Designing a minibinder against a DUF2383 domain-containing protein

This site asks a binder to cover a nonpolar strip of helix while accommodating the acidic and basic side chains that lie close together beside it. The target is a DUF2383 domain-containing protein from Alphaproteobacteria, and the binder is a helical minibinder of 77 residues. Every structure here is predicted, and every outcome is inferred from those structures without any measurement.

Target sequence: MINNTIDTLNDVTKMLIDSQKGYEKSADIVSDKVFYKTEFERRAKQRGNLVLEFQAEVQRLGGDFETKGGVVGAMHRAGTDISSLFQDNEKAALEAIDDGEEKLFDTIKSKIKDDELTPSAIQLLNKAMLSAREGEAFADRWSENA

Starting binder sequence: SPTKEEKIKRIRDTIEDLAEIIKYALENSSDPELVIELLLSEEDIEPEAEDEKMKEIFKQIKFVKEITRKLIIAINQ

Backbone model:
């Protein structure tokens, strides 16, 4: 249970780091649109705070916490950068966020269902999952208006 | 449309992201010489993967080549 919990928290920590980087990338892409940029930076900060909470729990459990994102995140960011060369910056950023948040949500939901986890880890995972759902809903709504 | 400076920044950022993916593929491959051969190949031949990790690495290289082709198009515009 503890080793499974550490592994799950670290897998999600890696995804949260990539989510933070994704919001930072999106803010950079739309830097001339203060309204979008400010909101993306706010969400990047929220993801950074979640990363810190996950890392603290991994450390409390006696594990070594993740400090870097994964290759899937790098692929996602490359896709975002190339997309912004062929379509509107706001649309490229919002589509990338929508895709990333959906994947984060689905992964956390699957881990809660399938992994043997401590109650404290489940509480953190639920917090991150709800945050991902809010981010996806935000991106979907704004992409319709973009 | 983006300014010339914004376009150059996006191109540079794309190259940096591709480099990160390539570095990952080389560091995690059981056959880094094959990874290099696939990167240099004009053909989209995907060899039979020995395990799931190598299958994912081949997908990463295919993705790199796809993005590179799009990047060349953007540079020529």
């Amino acid at each position: 249970m503890i080793n499974n919990t550490i592994d799950t928290l670290n897998d999600v920590t890696k995804m949260l780091i990539d989510s933070q980087k994704g919001y930072e990338k999106s803010a950079d892409i739309v830097s001339d649109k203060v309204f979008y940029k400010t909101e993306f930076e706010r969400r990047a900060k929220q993801r950074g705070n979640l990363v810190l909470e996950f890392q603290a729990e991994v450390q409390r459990l006696g594990g070594d916490f993740e400090t870097k994102g994964g290759v899937v995140g790098a692929m996602h960011r490359a896709g975002t950068d190339i997309s912004s060369l062929f379509q509107d910056n706001e649309k490229a950023a919002l589509e990338a966020i929508d895709d990333g948040e959906e994947k984060l949500f689905d992964t956390i939901k699957s881990k809660i269902k399938d992994d043997e986890l401590t109650p404290s880890a489940i509480q953190l995972l639920n917090k991150a999952m709800l945050s991902a759902r809010e981010g996806e809903a935000f991106a979907d709504r704004w992409s319709e208006n973009a | 449309s983006p300014t010339k400076e914004e376009k150059i920044k996006r191109i540079r950022d794309t190259i940096e992201d591709l480099a990160e993916i390539i570095k990952y593929a080389l560091e995690n491959s059981s056959d880094p010489e094959l990874v290099i051969e696939l990167l240099l190949s004009e053909e989209d031949i995907e060899p039979e993967a020995e395990d799931e990790k190598m299958k994912e690495i081949f997908k990463q290289i295919k993705f790199v080549k796809e993005i590179t082709r799009k990047l060349i198009i953007a540079i020529n515009q």

In the starting model, the binder's first and third helices lie along the strip, which runs from target V71 and M75 past A78 to I82, L85 and F86. The first helix also meets the charged target residues K25, D28, R77 and D81. Each candidate is made from, and compared with, the best design so far, called the template.

The first candidate changes Q to T at position 60, in the third helix, and predicted binding is about the same. The glutamine rests against target V71 and M75, which the shorter threonine hardly reaches, and binder D17 also loses its packing against target R77. Close contact from position 60 appears dispensable, but the template stays as it is.

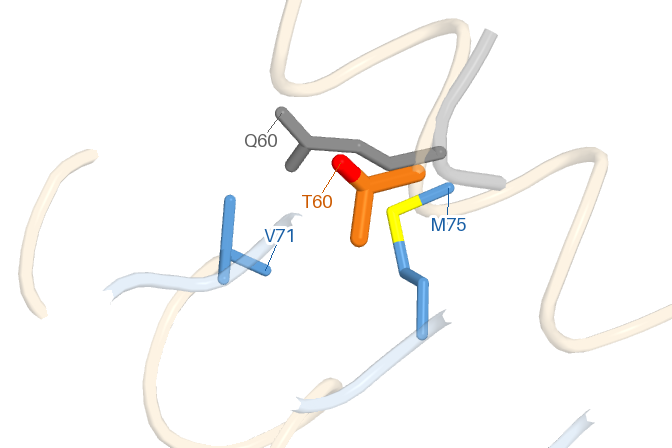
Q to T at position 60 beside target V71 and M75, with the old side chain gray, the new one orange and target residues blue. Each close-up shows one of several predicted models, with close polar atoms joined by dashes; the text counts only contacts that most of the models share.

Changing Q to M at position 60 is predicted to diminish binding. Methionine covers target V71 and M75 as glutamine does, so the local contacts offer no explanation. The cost may lie elsewhere, since the salt bridges from binder D17 to target K25 and from binder E20 to target R77 disappear.

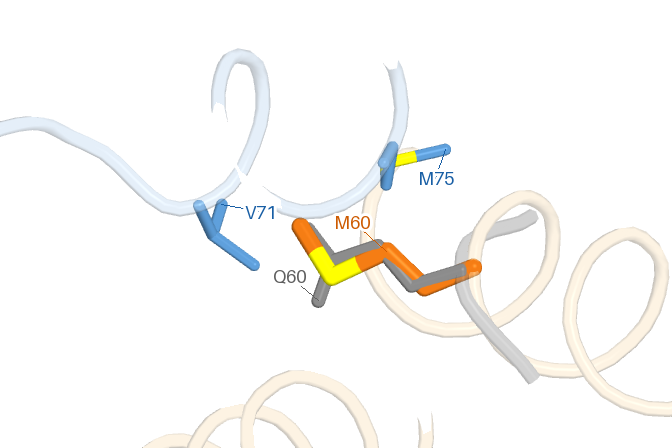
Q to M at position 60, with target V71 and M75.

With I to W at position 21, in the first helix, the candidate scores far below the template. Isoleucine fits against target V71, A74 and M75, whereas the tryptophan variant cannot be placed on the target with confidence. A plausible reading is that the indole ring is too bulky for this spot.

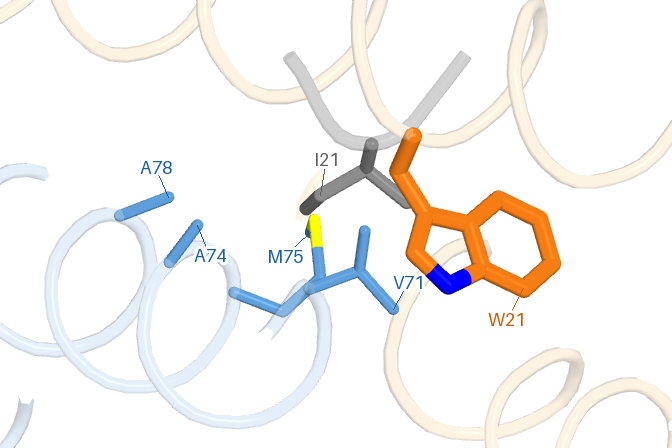
I to W at position 21, among target V71, A74, M75 and A78.

Pairing F to L at position 63 with K to R at position 70 has a strongly negative predicted effect. In the template's third helix, F63 lies on target M75 and A78, and K70 leans on target I82. The candidate has no reliable docked arrangement, and the loss cannot be assigned to either mutation alone.

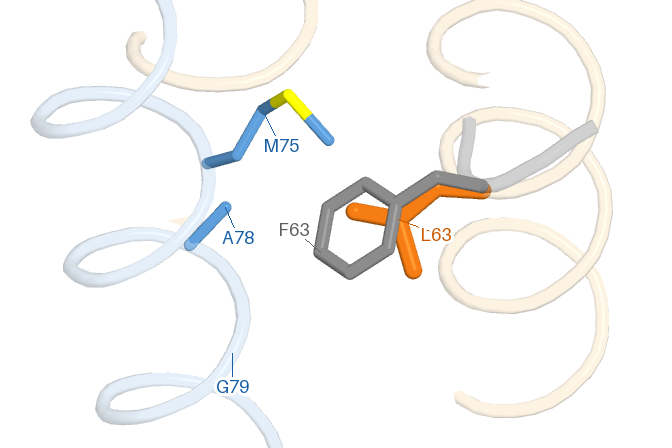
F to L at position 63, near target M75, A78 and G79.

The mutation D to N at position 51 leaves predicted binding essentially unchanged. This loop position makes no lasting contact with the target in either form, so removing its charge plausibly matters little. Binder R10 gains a hydrogen bond to the backbone of target D28, but the mutation is not kept.

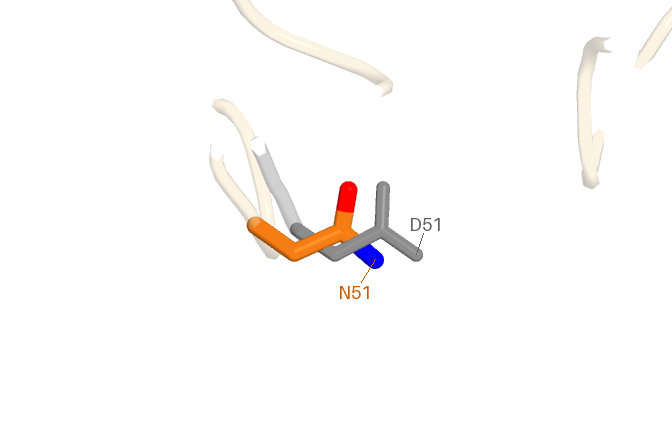
D to N at position 51, with no target residue near enough to draw.

Changing D to R at position 17, in the first helix, gives a poorer predicted binder. Aspartate forms a salt bridge with target K25 and touches R77 and A78, although it sits near the like charge of D81. Arginine keeps the A78 contact but brings positive charge close to target K25 and R77, so repulsion is a likely cause. Binder E20 also loses its bridge to R77, while binder K7 gains contact with target L85.

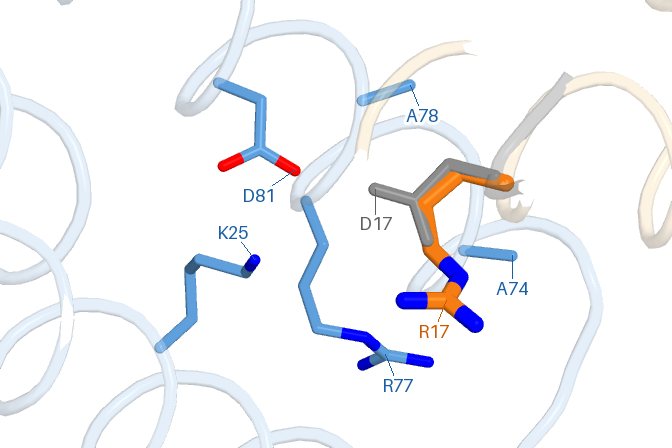
D to R at position 17, with target K25, R77, A78 and D81.

Changing D to E at position 17 is predicted to boost binding. Glutamate still lies against target R77 and A78, but now pairs with R77 in place of K25 and is no longer close to target D81. Binder E20 gives up its own bridge to R77. The extra methylene may let the side chain fit this surface more comfortably, and this candidate becomes the template.

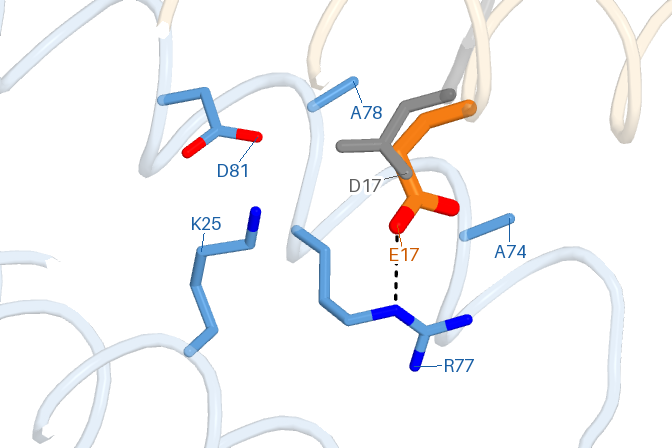
D to E at position 17, with target K25, R77, A78 and D81.

For K to Y at position 9, the predicted effect is negative. This first-helix lysine forms a salt bridge with target D28, which tyrosine only grazes. The ring seems to offer nothing in exchange for the lost charge pair, so the lysine stays.

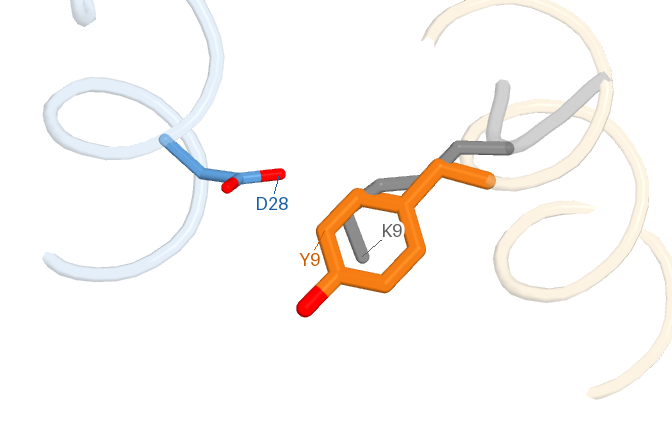
K to Y at position 9, opposite target D28.

A candidate with D to E at position 13 scores about level with the template. From the first helix, either acid bridges to target K25 while sitting near the negative charges of target D28 and D81. The added length evidently leaves that balance intact, and aspartate is retained.

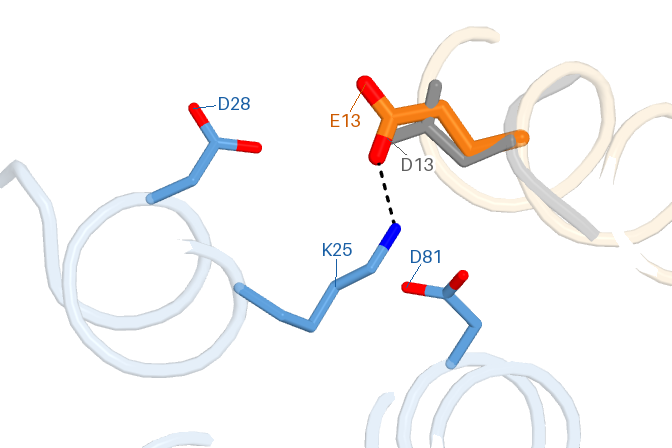
D to E at position 13, near target K25, D28 and D81.

Together, R to Q at position 10 and A to R at position 74 are predicted to destabilize the complex severely. Binder R10 pairs with target D28 and lies against I29 and L85, while binder A74, in the third helix, nestles against target L85 and F86. The prediction yields no trustworthy placement for the candidate. A lost salt bridge, a large charged group crowding a nonpolar patch, or both could be responsible.

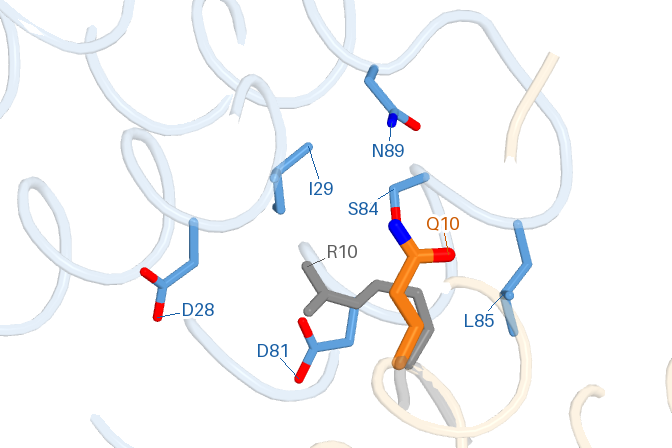
R to Q at position 10, with target D28, I29 and L85 among its neighbours.

The mutation E to Y at position 20, in the first helix, scores below the template. Both side chains touch target A74, and tyrosine adds a hydrogen bond to the backbone of target G69. These contacts do not explain the decline, but they show that an added hydrogen bond need not improve a design.

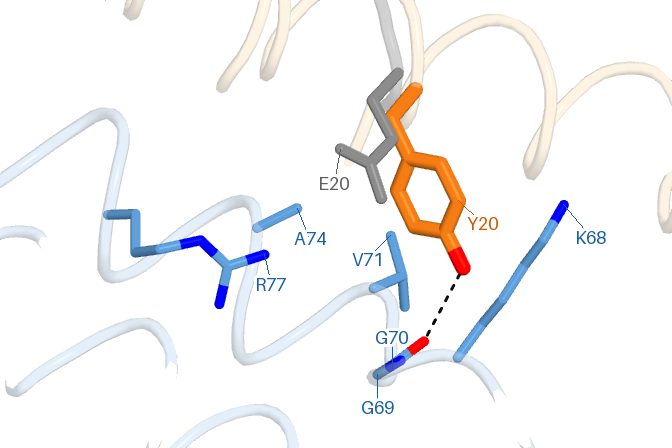
E to Y at position 20, near target G69, A74 and R77.

Changing I to M at position 21 makes a much poorer predicted binder. Isoleucine spans target V71, A74 and M75, while methionine holds only M75. Binder E20 loses contact with target A74, and binder F63 with target A78. Binder E17 switches its bridge from target R77 to K25 and gains a hydrogen bond to the A78 backbone. Taken with the tryptophan result, this suggests that isoleucine's compact, branched shape matters beyond its hydrophobicity.

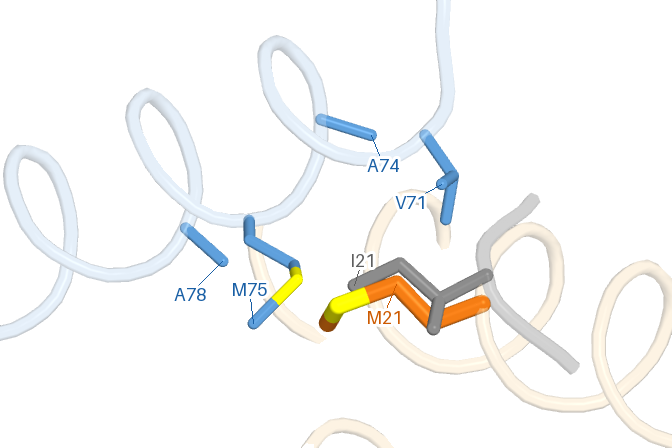
I to M at position 21, among target V71, A74, M75 and A78.

Combining T to I at position 14 with K to V at position 59 is predicted to stabilize the complex. In the first helix, threonine only skims target A78, D81 and I82, whereas isoleucine settles against D81 and I82. Position 59, in the third helix, has no persistent target contact before or after. Binder E17 trades target R77 for K25 as its salt-bridge partner and gains a hydrogen bond to the A78 backbone. Fuller packing at position 14 is an attractive explanation, but neither mutation is tested alone. Both enter the template.

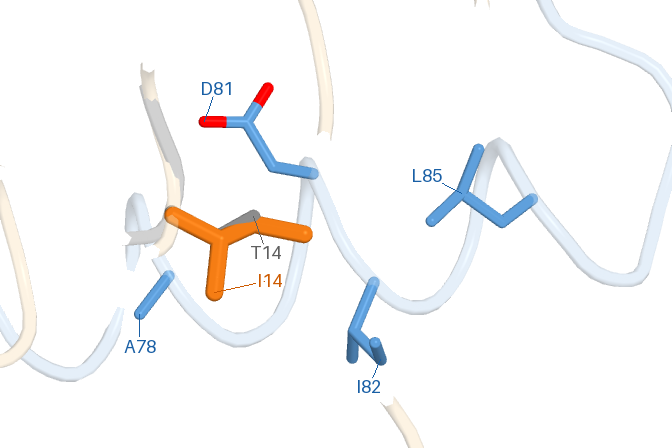
T to I at position 14, facing target A78, D81, I82 and L85.

For R to K at position 10, the predicted effect is positive. In the current template, arginine bridges to target D28 and D81 and touches I29 and L85, but lies near the like charge of target K25. Lysine instead hydrogen-bonds to target S84, including its backbone, and to N89, while resting on S84 and L85. These bonds and the relief from K25 may outweigh the lost salt bridges. The lysine is carried forward.

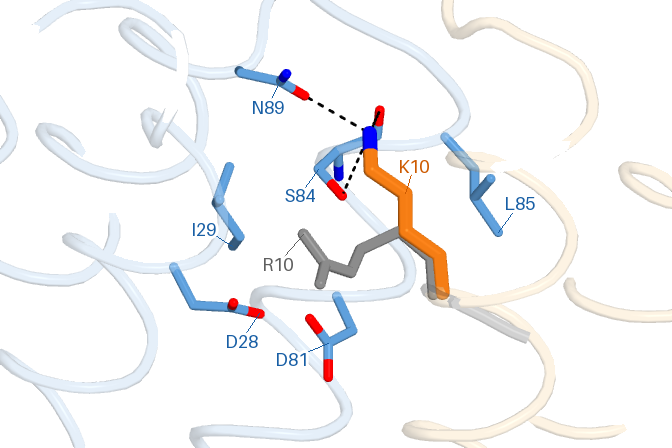
R to K at position 10, with target D28, D81, S84, L85 and N89.

The candidate with D to K at position 13 and K to M at position 70 scores far below the template. Binder K13 scarcely reaches target K25 and D81, and the aspartate's bridge to K25 is gone. Binder M70 keeps the contact with target I82 and adds F86. Elsewhere, binder E17 loses its packing against target R77 and its bond to the A78 backbone, and binder E20 leaves target A74. The charge reversal may unsettle the first helix, though its effect cannot be separated from the methionine's.

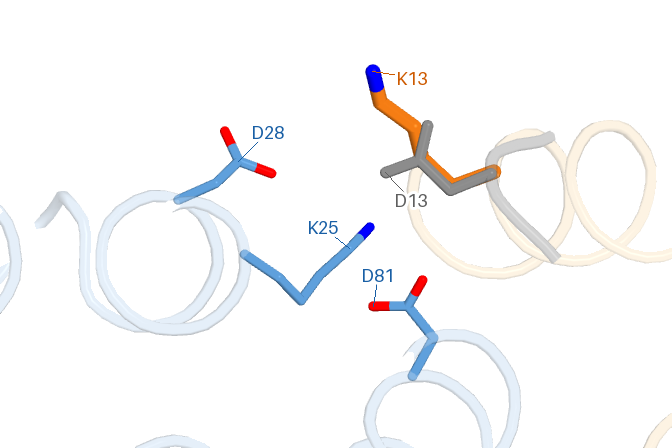
D to K at position 13, near target K25, D28 and D81.

Changing F to I at position 63 is predicted to diminish binding sharply. The phenyl ring covers target M75 and A78, but isoleucine reaches only M75. Binder I67 picks up contact with A78, apparently without making up the difference. The broad ring probably fills the space over this small target residue better than a branched chain can.

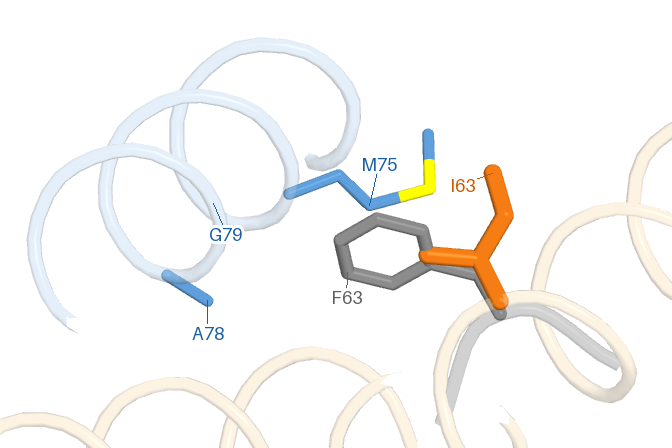
F to I at position 63, near target M75, A78 and G79.

With E to L at position 17, the predicted effect is roughly neutral. Leucine gives up the bridge to target K25 and the bond to the A78 backbone, but avoids the like charge of D81 and lies against target A74, R77 and A78. Binder E20 loses its contact with target A74. Packing and reduced repulsion seem able to replace the polar contacts, although the template keeps glutamate.

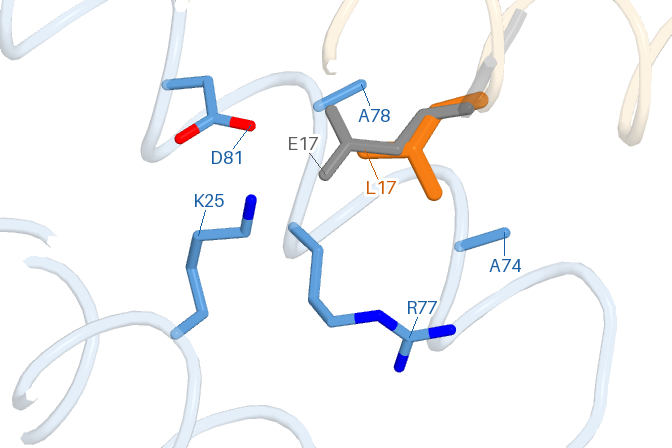
E to L at position 17, with target K25, A74, R77, A78 and D81.

The mutation L to A at position 71, in the third helix, gives a comparable predicted binder. Leucine presses on target I82, which alanine merely brushes, and binder K7 gains contact with target L85. Binder I14, I67 and K70 also meet I82, which may make the leucine redundant. The template is unchanged.

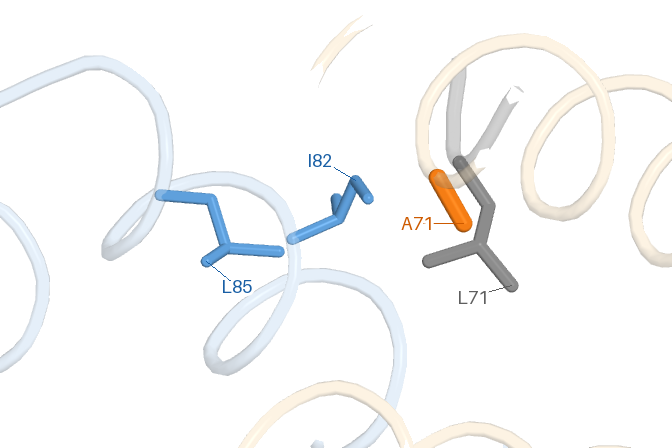
L to A at position 71, beside target I82 and L85.

The best design overall carries R to K at position 10, T to I at position 14, D to E at position 17 and K to V at position 59. It is a far better predicted binder than the starting design, and its interface is modelled with confidence.

Final binder sequence: SPTKEEKIKKIRDIIEELAEIIKYALENSSDPELVIELLLSEEDIEPEAEDEKMKEIFVQIKFVKEITRKLIIAINQ

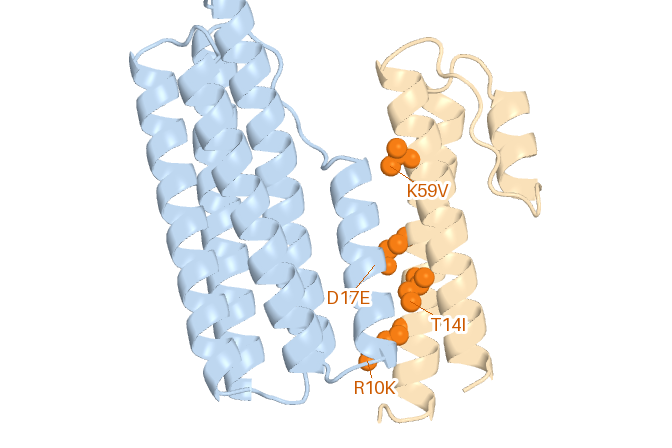
The final complex, with the target pale blue, the binder pale orange and the side chains that differ from the start as orange spheres.

The predictions favor a closely fitted nonpolar core, with binder I21 against target V71, A74 and M75, and binder F63 over target M75 and A78. Tryptophan or methionine at position 21 and isoleucine at position 63 are all strongly disfavored. Binder I14 extends the packing to target D81 and I82, though its benefit is seen only together with V59. Binder I73 and A74 cover the end of the strip around target F86, but neither is tested alone. Smaller side chains are tolerated at binder positions 60 and 71, while methionine at 60 is best avoided.

Along the polar edge, the predictions favor lysine at binder position 9 for target D28, lysine at 10 for target S84 and N89, and either acid at 13 for target K25. Position 17 does best with glutamate or leucine lying against target R77 and A78. The models argue against tyrosine at positions 9 and 20, and against positive charge near target K25 and R77, most directly at position 17 and less certainly at 13.